The target is UPF0125 protein PCNPT3_07540, from Alteromonadales.

Target sequence: MSEMIDIEVVYGLPHKQVLLSVSVPEGSSIEQSLHLSGITQHFPQIIISEAKVGIFSRIEKLDYTLKAGDRIEIYRPLTADPKEMRKLRAAKMAQKNK

Starting nanobody, numbered sequentially along the chain: EVQLVESGGGLVQPGGSLTLSCAASGFTFSIDSFAWYRQAPGKKRELVAGITIDGTTRYADSVKGRFTISRDNAKNSVYLQMNSLRAEDTAVYYCAASVLDSDAGEILSYWGQGTLVTVSS

Modelled complex:
């Protein structure tokens, strides 16, 4: 069996924030770990291959090799295309005006 | 204005100790994680230690057993206790913070200006 490391994934929207704890094989990249974490089940708008991510405040490439205890930060709004960003802003404004 | 201010750097002999401090001010939300990075002359900036709001820590292999990161959530401060210092620990040390801004739904990163640690006989 591959050795496993524990890492975390964090992402949020104004009304929904998710912190996931995930065990991944040692040597896993950020990209592999995001797929294993199930974060897109919580936020289907995230396109992992295009995500802007970081570890402890530093932007990192998706191929960064994780260490135990790393927390993957998924940054908004750079992870969605401009059309999706306009939809999210419009939905947020409509909600506030209700 | 949001600020991170490092302090505690200085000149120390090999085998000595220093405590670095970083105070965060101007934040309206809890700081999700703090980290200490360092950059030696001619080298890339590297992660030294990180700590999450729930106290989970991560250390670079080169500092494990010698350095301890801690945080005081009430003071929005992070500390790095550095023991058994070596010449190779000489670097500018930077404090970094990640904030989950729940109103904007964004994770924002902030960096301090750095504090110099010199380990020399």
């Amino acid at each position: 069996m591959s050795e496993m490391i524990d890492i975390e994934v964090v992402y949020g929207l104004p009304h929904k924030q998710v912190l996931l704890s995930v065990s991944v094989p040692e040597g896993s990249s950020i990209e592999q770990s995001l797929h294993l974490s199930g974060i897109t089940q919580h936020f289907p708008q995230i396109i992992i291959s295009e995500a802007k991510v970081g570890i402890f405040s530093r932007i990192e490439k998706l191929d960064y090799t994780l260490k135990a205890g790393d927390r993957i930060e998924i940054y908004r709004p750079l992870t969605a295309d401009p059309k999706e960003m306009r939809k999210l802003r419009a939905a947020k404004m409509a909600q506030k005006n209700k | 204005e949001v600020q991170l201010v490092e302090s505690g750097g200085g000149l120390v002999q090999p085998g000595g100790s220093l405590t670095l401090s970083c105070a965060a001010s101007g934040f309206t939300f809890s700081i999700d994680s703090f980290a200490w990075y360092r950059q030696a002359p001619g080298k890339k900036r590297e992660l030294v230690a990180g700590i999450t709001i729930d106290g989970t820590t991560r250390y670079a292999d080169s500092v494990k057993g010698r350095f301890t990161i801690s945080r005081d959530n009430a003071k929005n401060s992070v500390y790095l206790q550095m023991n058994s210092l070596r010449a190779e620990d000489t670097a500018v040390y930077y404090c970094a913070a990640s904030v989950l801004d729940s109103d904007a739904g964004e994770i924002l990163s902030y960096w301090g200006q750095g504090t110099l640690v010199t380990v020399s006989s």

All structures and outcomes below are computed predictions, plausible but untested by experiment.

## Candidate 1: I53D

The binder's I53, in CDR2, has no lasting contact with the target. If the starting design acquires I53D, which way would predicted binding move?

Upward, most likely. D53 forms a salt bridge with target R71, and binder T56 settles against target G69. The gain probably comes from giving an idle position a charge that complements the arginine. This becomes the baseline.

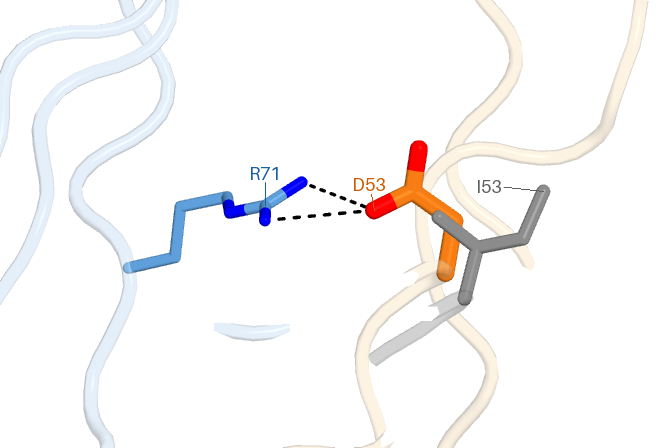
I53D beside target R71, with the old side chain gray, the new one orange and the target blue. Dashes in these pictures mark polar contacts in a single prediction; the discussion ignores those that don't recur across predictions.

## Candidate 2: S98K

S98, in the binder's CDR3, hydrogen-bonds to target E73 and to the backbone and side chain of target S57. Would S98K make the binder better?

Probably not; it looks far worse. No reliable bound arrangement emerges. Lysine could in principle pair with E73, but is probably too long to replace serine's short-range bonds.

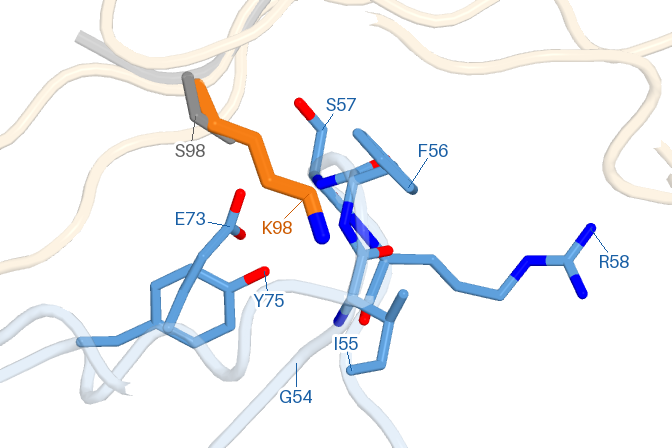
S98K laid onto the earlier pose, near target F56, S57, R58 and E73.

## Candidate 3: R58F

The binder's R58, in CDR2, lies against target F56, K67 and D70, forming a salt bridge with the last. Is R58F positive, negative or null for predicted affinity?

Strongly negative, most likely. The variant cannot be placed with confidence. Phenylalanine offers packing but no charge, so losing the pairing with D70 is a plausible cause.

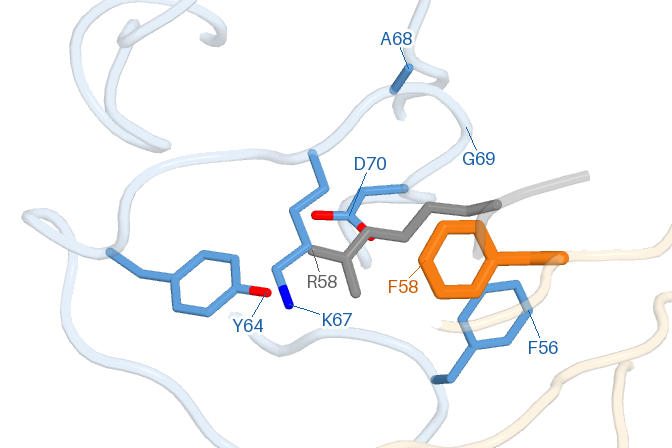
R58F with target F56, Y64, K67 and D70.

## Candidate 4: G105M

G105, in CDR3, only grazes target G12, L13, P14 and P77. Is G105M predicted to bind less well than the baseline?

Yes, weaker binding is predicted. M105 rests against target P14, an added contact that does not explain the decline. The loop may need glycine's flexibility.

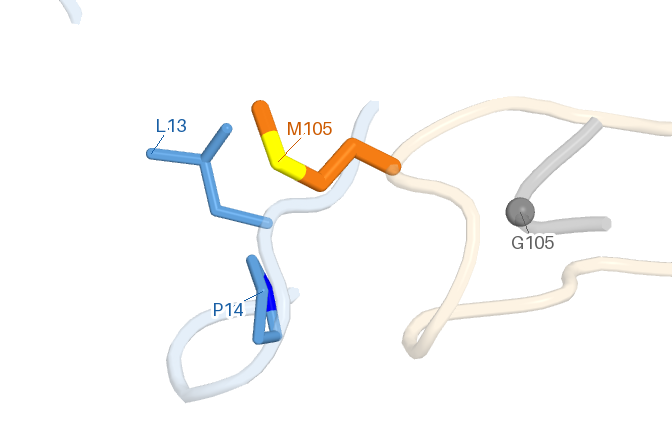
G105M beside target L13 and P14.

## Candidate 5: T52I

T52, in CDR2, sits against target F56 and R71. Is T52I expected to belong under stronger binder, weaker binder or no change?

A much weaker binder is predicted. I52 touches the same residues, but binder D54 loses a salt bridge to target R71, and binder T56 leaves target G69. Replacing a hydroxyl with a larger nonpolar group may displace the loop.

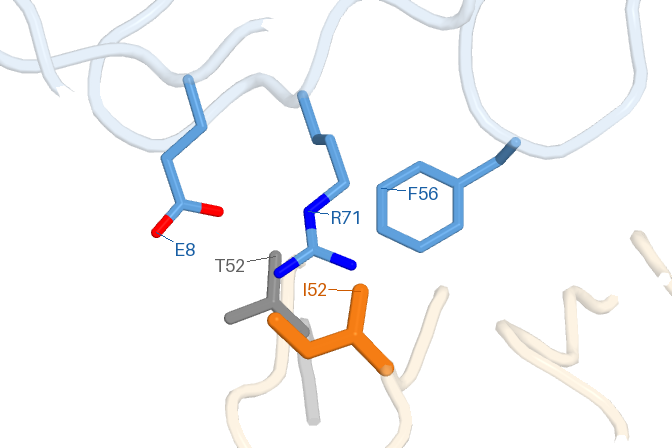
T52I with target E8, F56 and R71.

## Candidate 6: A97K

The backbone of A97, in CDR3, hydrogen-bonds to target S57. In which direction does A97K push binding?

Sharply downward, by prediction. Without a trustworthy model of the complex the cause is uncertain, but a long, charged side chain may not fit where the backbone approaches the target so closely.

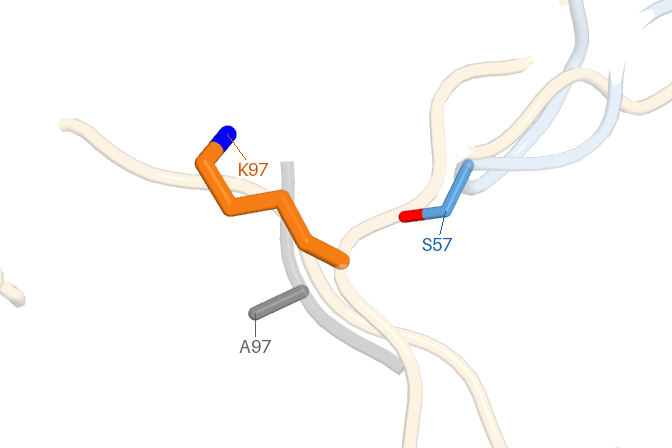
A97K laid onto the earlier pose, beside target S57.

## Candidate 7: D54R

D54, in CDR2, forms a salt bridge with target R71 but lies near the like-charged target E8. If the baseline acquires D54R, where would modelled binding go?

Far upward, most likely. R54 pairs with E8 and leans on target L19, although it now shares a charge with nearby R71. Binder D32 loses both its bridge to R71 and its unfavorable proximity to target E73, while binder E106 meets target R76. Turning repulsion at E8 into attraction, with added packing, probably outweighs the costs. D54R joins the baseline.

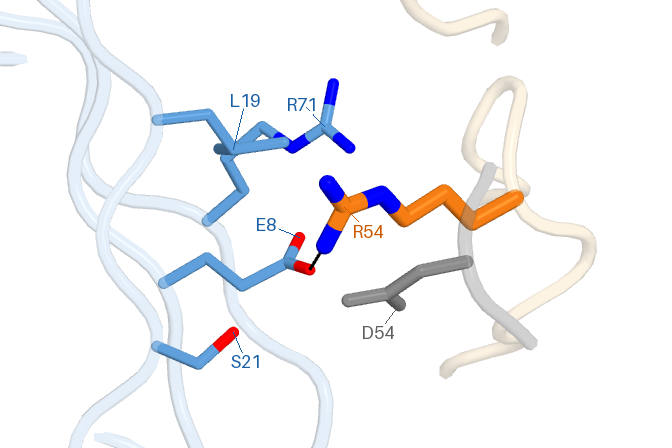
D54R among target E8, L19, S21 and R71.

## Candidate 8: S98Y

The binder's S98 still bonds to target S57 and E73. Would S98Y improve the design?

Probably not; it looks much worse. Y98 presses against target V10 and E73 and keeps its backbone bond to S57, but serine's side-chain bonds are gone. Aromatic packing seems a poor exchange for a closely placed hydroxyl.

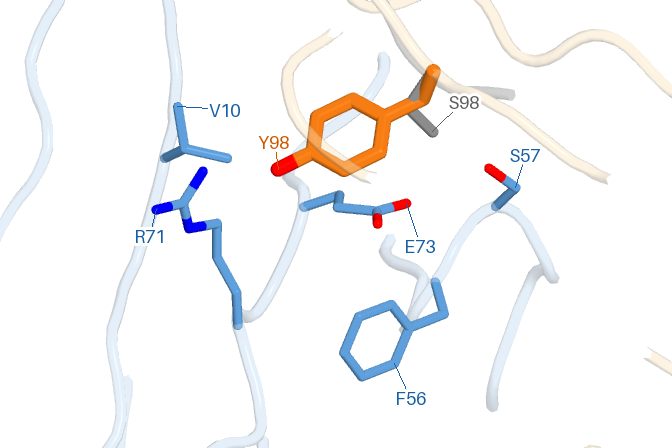
S98Y with target V10, S57 and E73.

## Candidate 9: G50S/D101T

G50, in CDR2, brushes target F56, while D101, in CDR3, has no consistent target contact. How does G50S/D101T rate for predicted affinity: positive, negative or null?

Very negative, most likely, and no dependable binding geometry emerges. A side chain at position 50 might crowd F56, but the two substitutions cannot be judged separately.

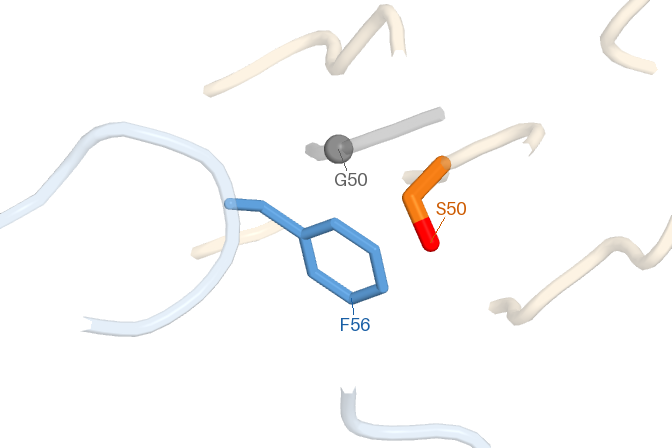
G50S beside target F56.

## Candidate 10: L100Y/S102R

In CDR3, L100 rests on target Q17, and S102 skims target P14 and Q17. Is L100Y/S102R expected to bind less well than the baseline?

No; better binding is expected. Y100 contacts target G12 and Q17 and hydrogen-bonds to the backbone of target L13, H15 and K16. R102 makes a backbone-to-backbone bond with H15. Elsewhere, binder R58 gains contact with target G69, and binder R54 is no longer close to target R71. Tyrosine's hydroxyl plausibly suits this loop's available backbone groups, though neither substitution is tested alone. Both enter the baseline.

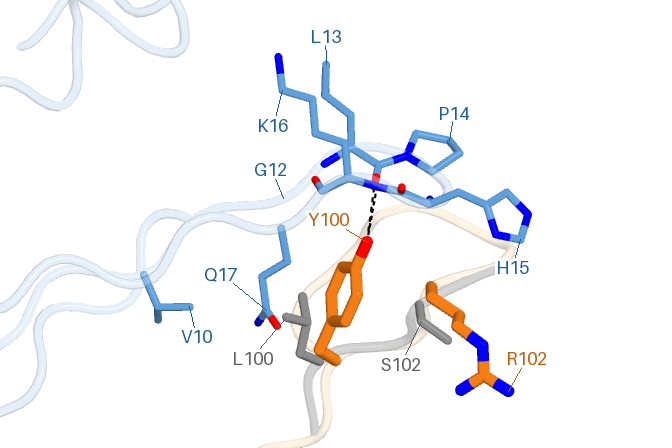
L100Y/S102R along target G12 through Q17.

## Candidate 11: S98T

S98T adds a methyl group to the binder serine that bonds with target S57 and E73. Which bin fits: stronger, weaker or unchanged?

Weaker, by prediction. T98 keeps the hydrogen bonds and packs against E73, but binder I107 loses contact with that glutamate. Binder R58 also leaves target G69, and binder D61 loses its bridge to target K67. Even a little extra bulk appears to shift the interface.

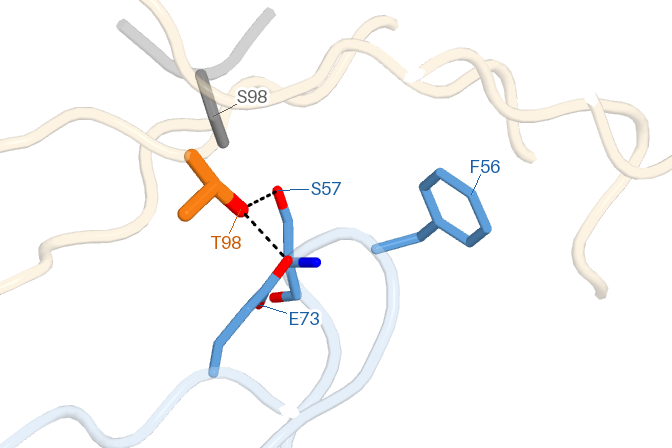
S98T with target F56, S57 and E73.

## Candidate 12: S98G/R102S

Binder S98 offers its hydroxyl to target S57 and E73, while binder R102 bonds to target H15 through the backbone. Which way does S98G/R102S push binding?

Steeply downward, the prediction says. Both positions keep their backbone bonds, but the hydroxyl's bonds vanish. Binder T56 and W111 also lose their packing with target G69 and R58, respectively. The missing hydroxyl is a reasonable suspect, although R102S may contribute.

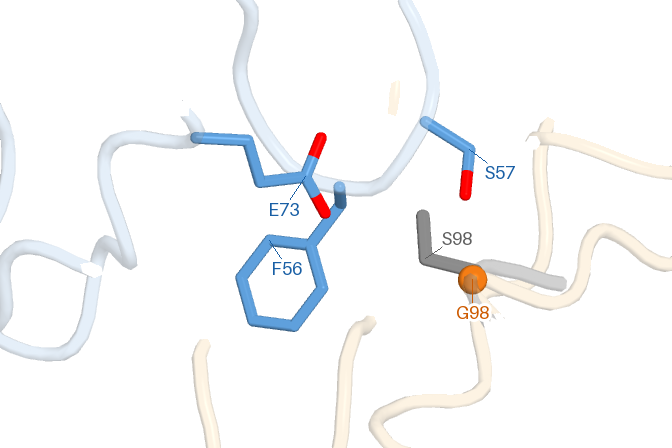
S98G with target F56, S57 and E73.

## Candidate 13: F34Y

F34, in CDR1, makes only glancing contact with target F56. Were the baseline to acquire F34Y, where would predicted binding move?

Probably nowhere; it stays about flat. Y34 is just as peripheral, so its hydroxyl apparently adds nothing to the interface. The baseline keeps F34.

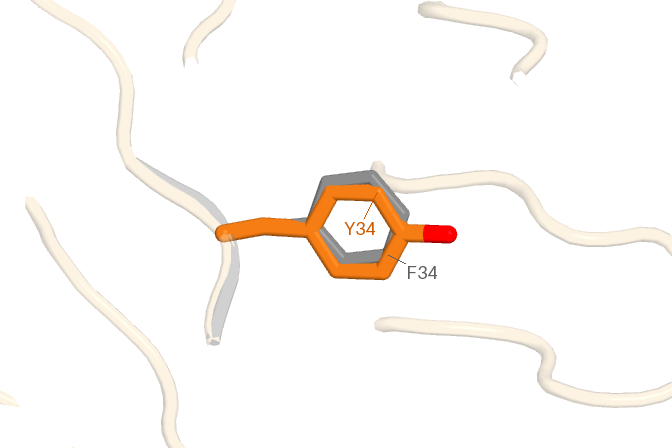
F34Y with the old binder laid onto the new pose and no target residue close enough to draw.

## Candidate 14: S98W

S98W puts an indole in place of the binder hydroxyl that bonds to target S57 and E73. Would it be expected to make a better binder?

Probably not; it looks far worse. W98 contacts target V10, S57 and E73, bonds to E73 and retains its backbone bond to S57. However, the side-chain bonds to S57 disappear, binder Y100 loses its bonds to target H15 and K16, and binder I107 leaves V10. The ring probably pushes CDR3 out of place.

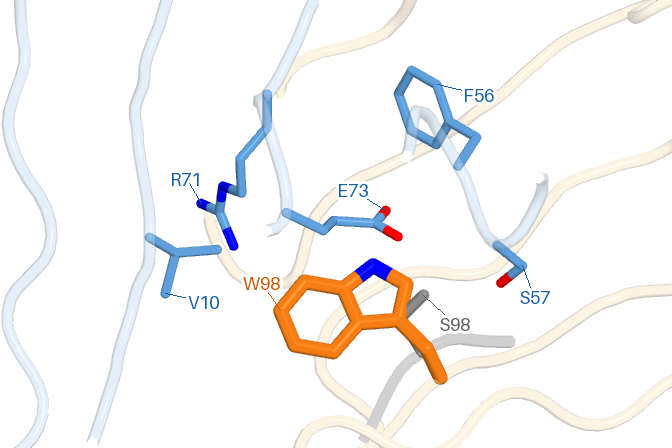
S98W with target V10, S57 and E73.

## Candidate 15: S98M

S98M swaps the same serine, partner to target S57 and E73, for a flexible nonpolar residue. Is that positive, negative or null for modelled affinity?

Negative, most likely. M98 lies against E73 with none of serine's hydrogen bonds. Binder Y100 loses its bonds to target H15 and K16, as does binder S109 to the S57 backbone. Flexibility may soften the cost of bulk without replacing the hydroxyl.

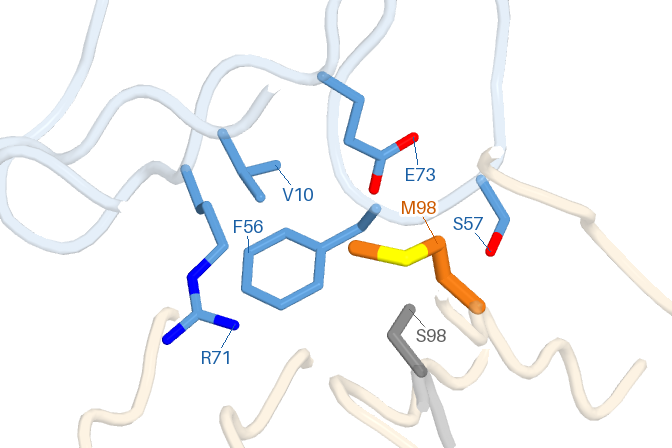
S98M with target V10, S57 and E73.

## Candidate 16: D53W/T56N

In CDR2, D53 pairs with target R71 and T56 rests on target G69. Is D53W/T56N predicted to bind less well than the baseline?

Yes, much weaker binding is predicted. W53 finds no stable partner, and N56 hardly reaches target E8. Binder I31 gains contacts, but binder T52 leaves R71, and binder R54 and D61 lose their bridges to target E8 and K67. The disrupted charge pairs probably explain the drop, though neither substitution can be singled out.

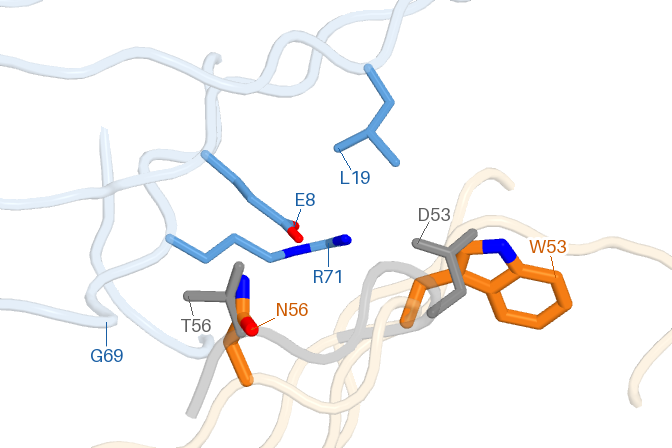
D53W/T56N with target E8, L19, G69 and R71.

## Candidate 17: A104V

A104, in CDR3, lightly touches target P14. Does A104V sort as stronger, weaker or no change?

No appreciable change is predicted. V104 meets target L88 and A91 and bonds through its backbone to target R76, while binder E106 gains contacts with target Y75, R76 and L88. These additions do not explain the flat result. The baseline keeps A104.

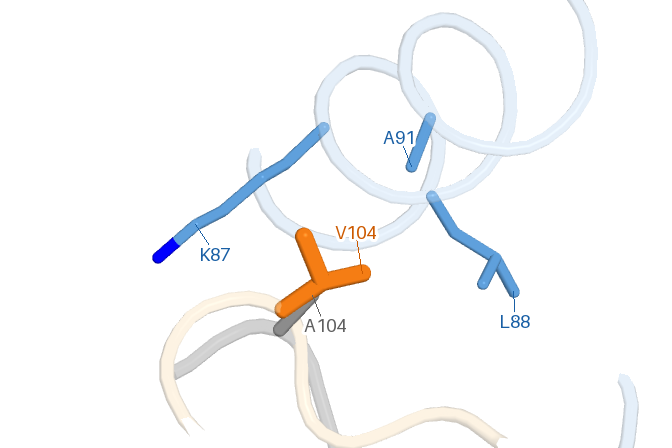
A104V near target K87, L88 and A91, with the old binder laid onto the new pose.

## Candidate 18: S33D/Y100F

S33, in CDR1, lies against target F56. Binder Y100 touches target G12 and Q17 and bonds to the backbone between them. In which direction does S33D/Y100F send binding?

Downward, by prediction. Both positions keep their packing, but D33 puts a negative charge near target E73, and F100 lacks tyrosine's hydrogen bonds. Binder S98 also loses its backbone-mediated bonds with target S57. Repulsion, the missing hydroxyl or both could be responsible.

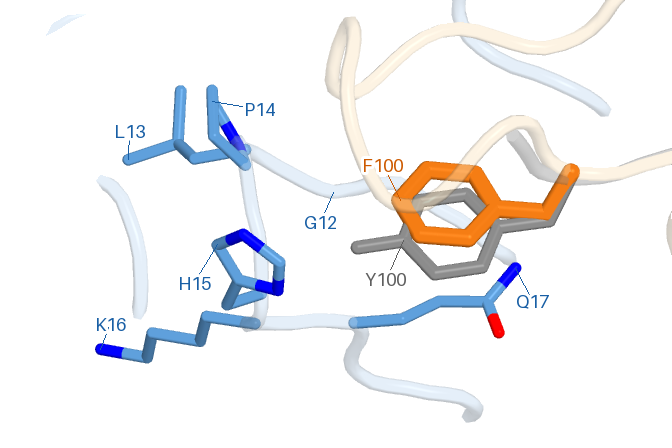
Y100F along target G12 through Q17.

## What the target favors

The best design in the series carries I53D/D54R/L100Y/S102R and is predicted to bind far better than the start.

Its sequence: EVQLVESGGGLVQPGGSLTLSCAASGFTFSIDSFAWYRQAPGKKRELVAGITDRGTTRYADSVKGRFTISRDNAKNSVYLQMNSLRAEDTAVYYCAASVYDRDAGEILSYWGQGTLVTVSS

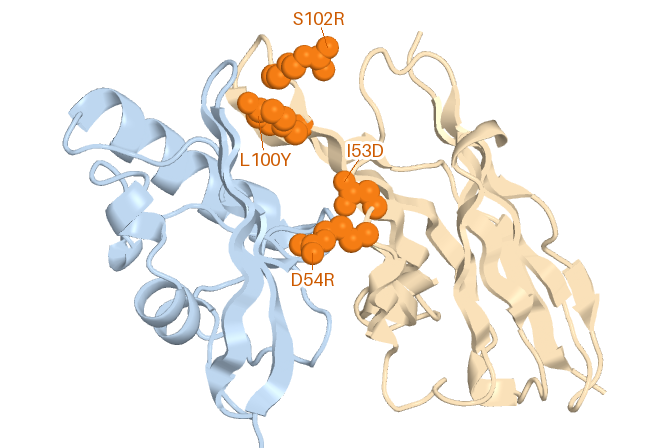
The final complex, with the target pale blue, the binder pale orange and side chains that differ from the start as orange spheres.

The predictions favor a binder that fits closely around target F56, S57 and R58. Binder S33, A35, L47, T52 and R58 surround the phenylalanine, while Y37, R45, A97, S98, S109 and W111 hold the same loop through hydrogen bonds and packing. Position 98 is best as serine, whose small hydroxyl-bearing side chain reaches both target S57 and E73.

Around that core, they favor complementary charges: binder D53 opposite target R71, R54 opposite E8, R58 opposite D70 and D61 opposite K67. In CDR3, they favor Y100 together with R102, bonding to the backbone of target L13, H15 and K16, with nonpolar I107 against target V10, E73 and Y75.

They argue against extra bulk at binder positions 52, 97, 98 and 105, and against trading a salt bridge or hydrogen bond for packing alone.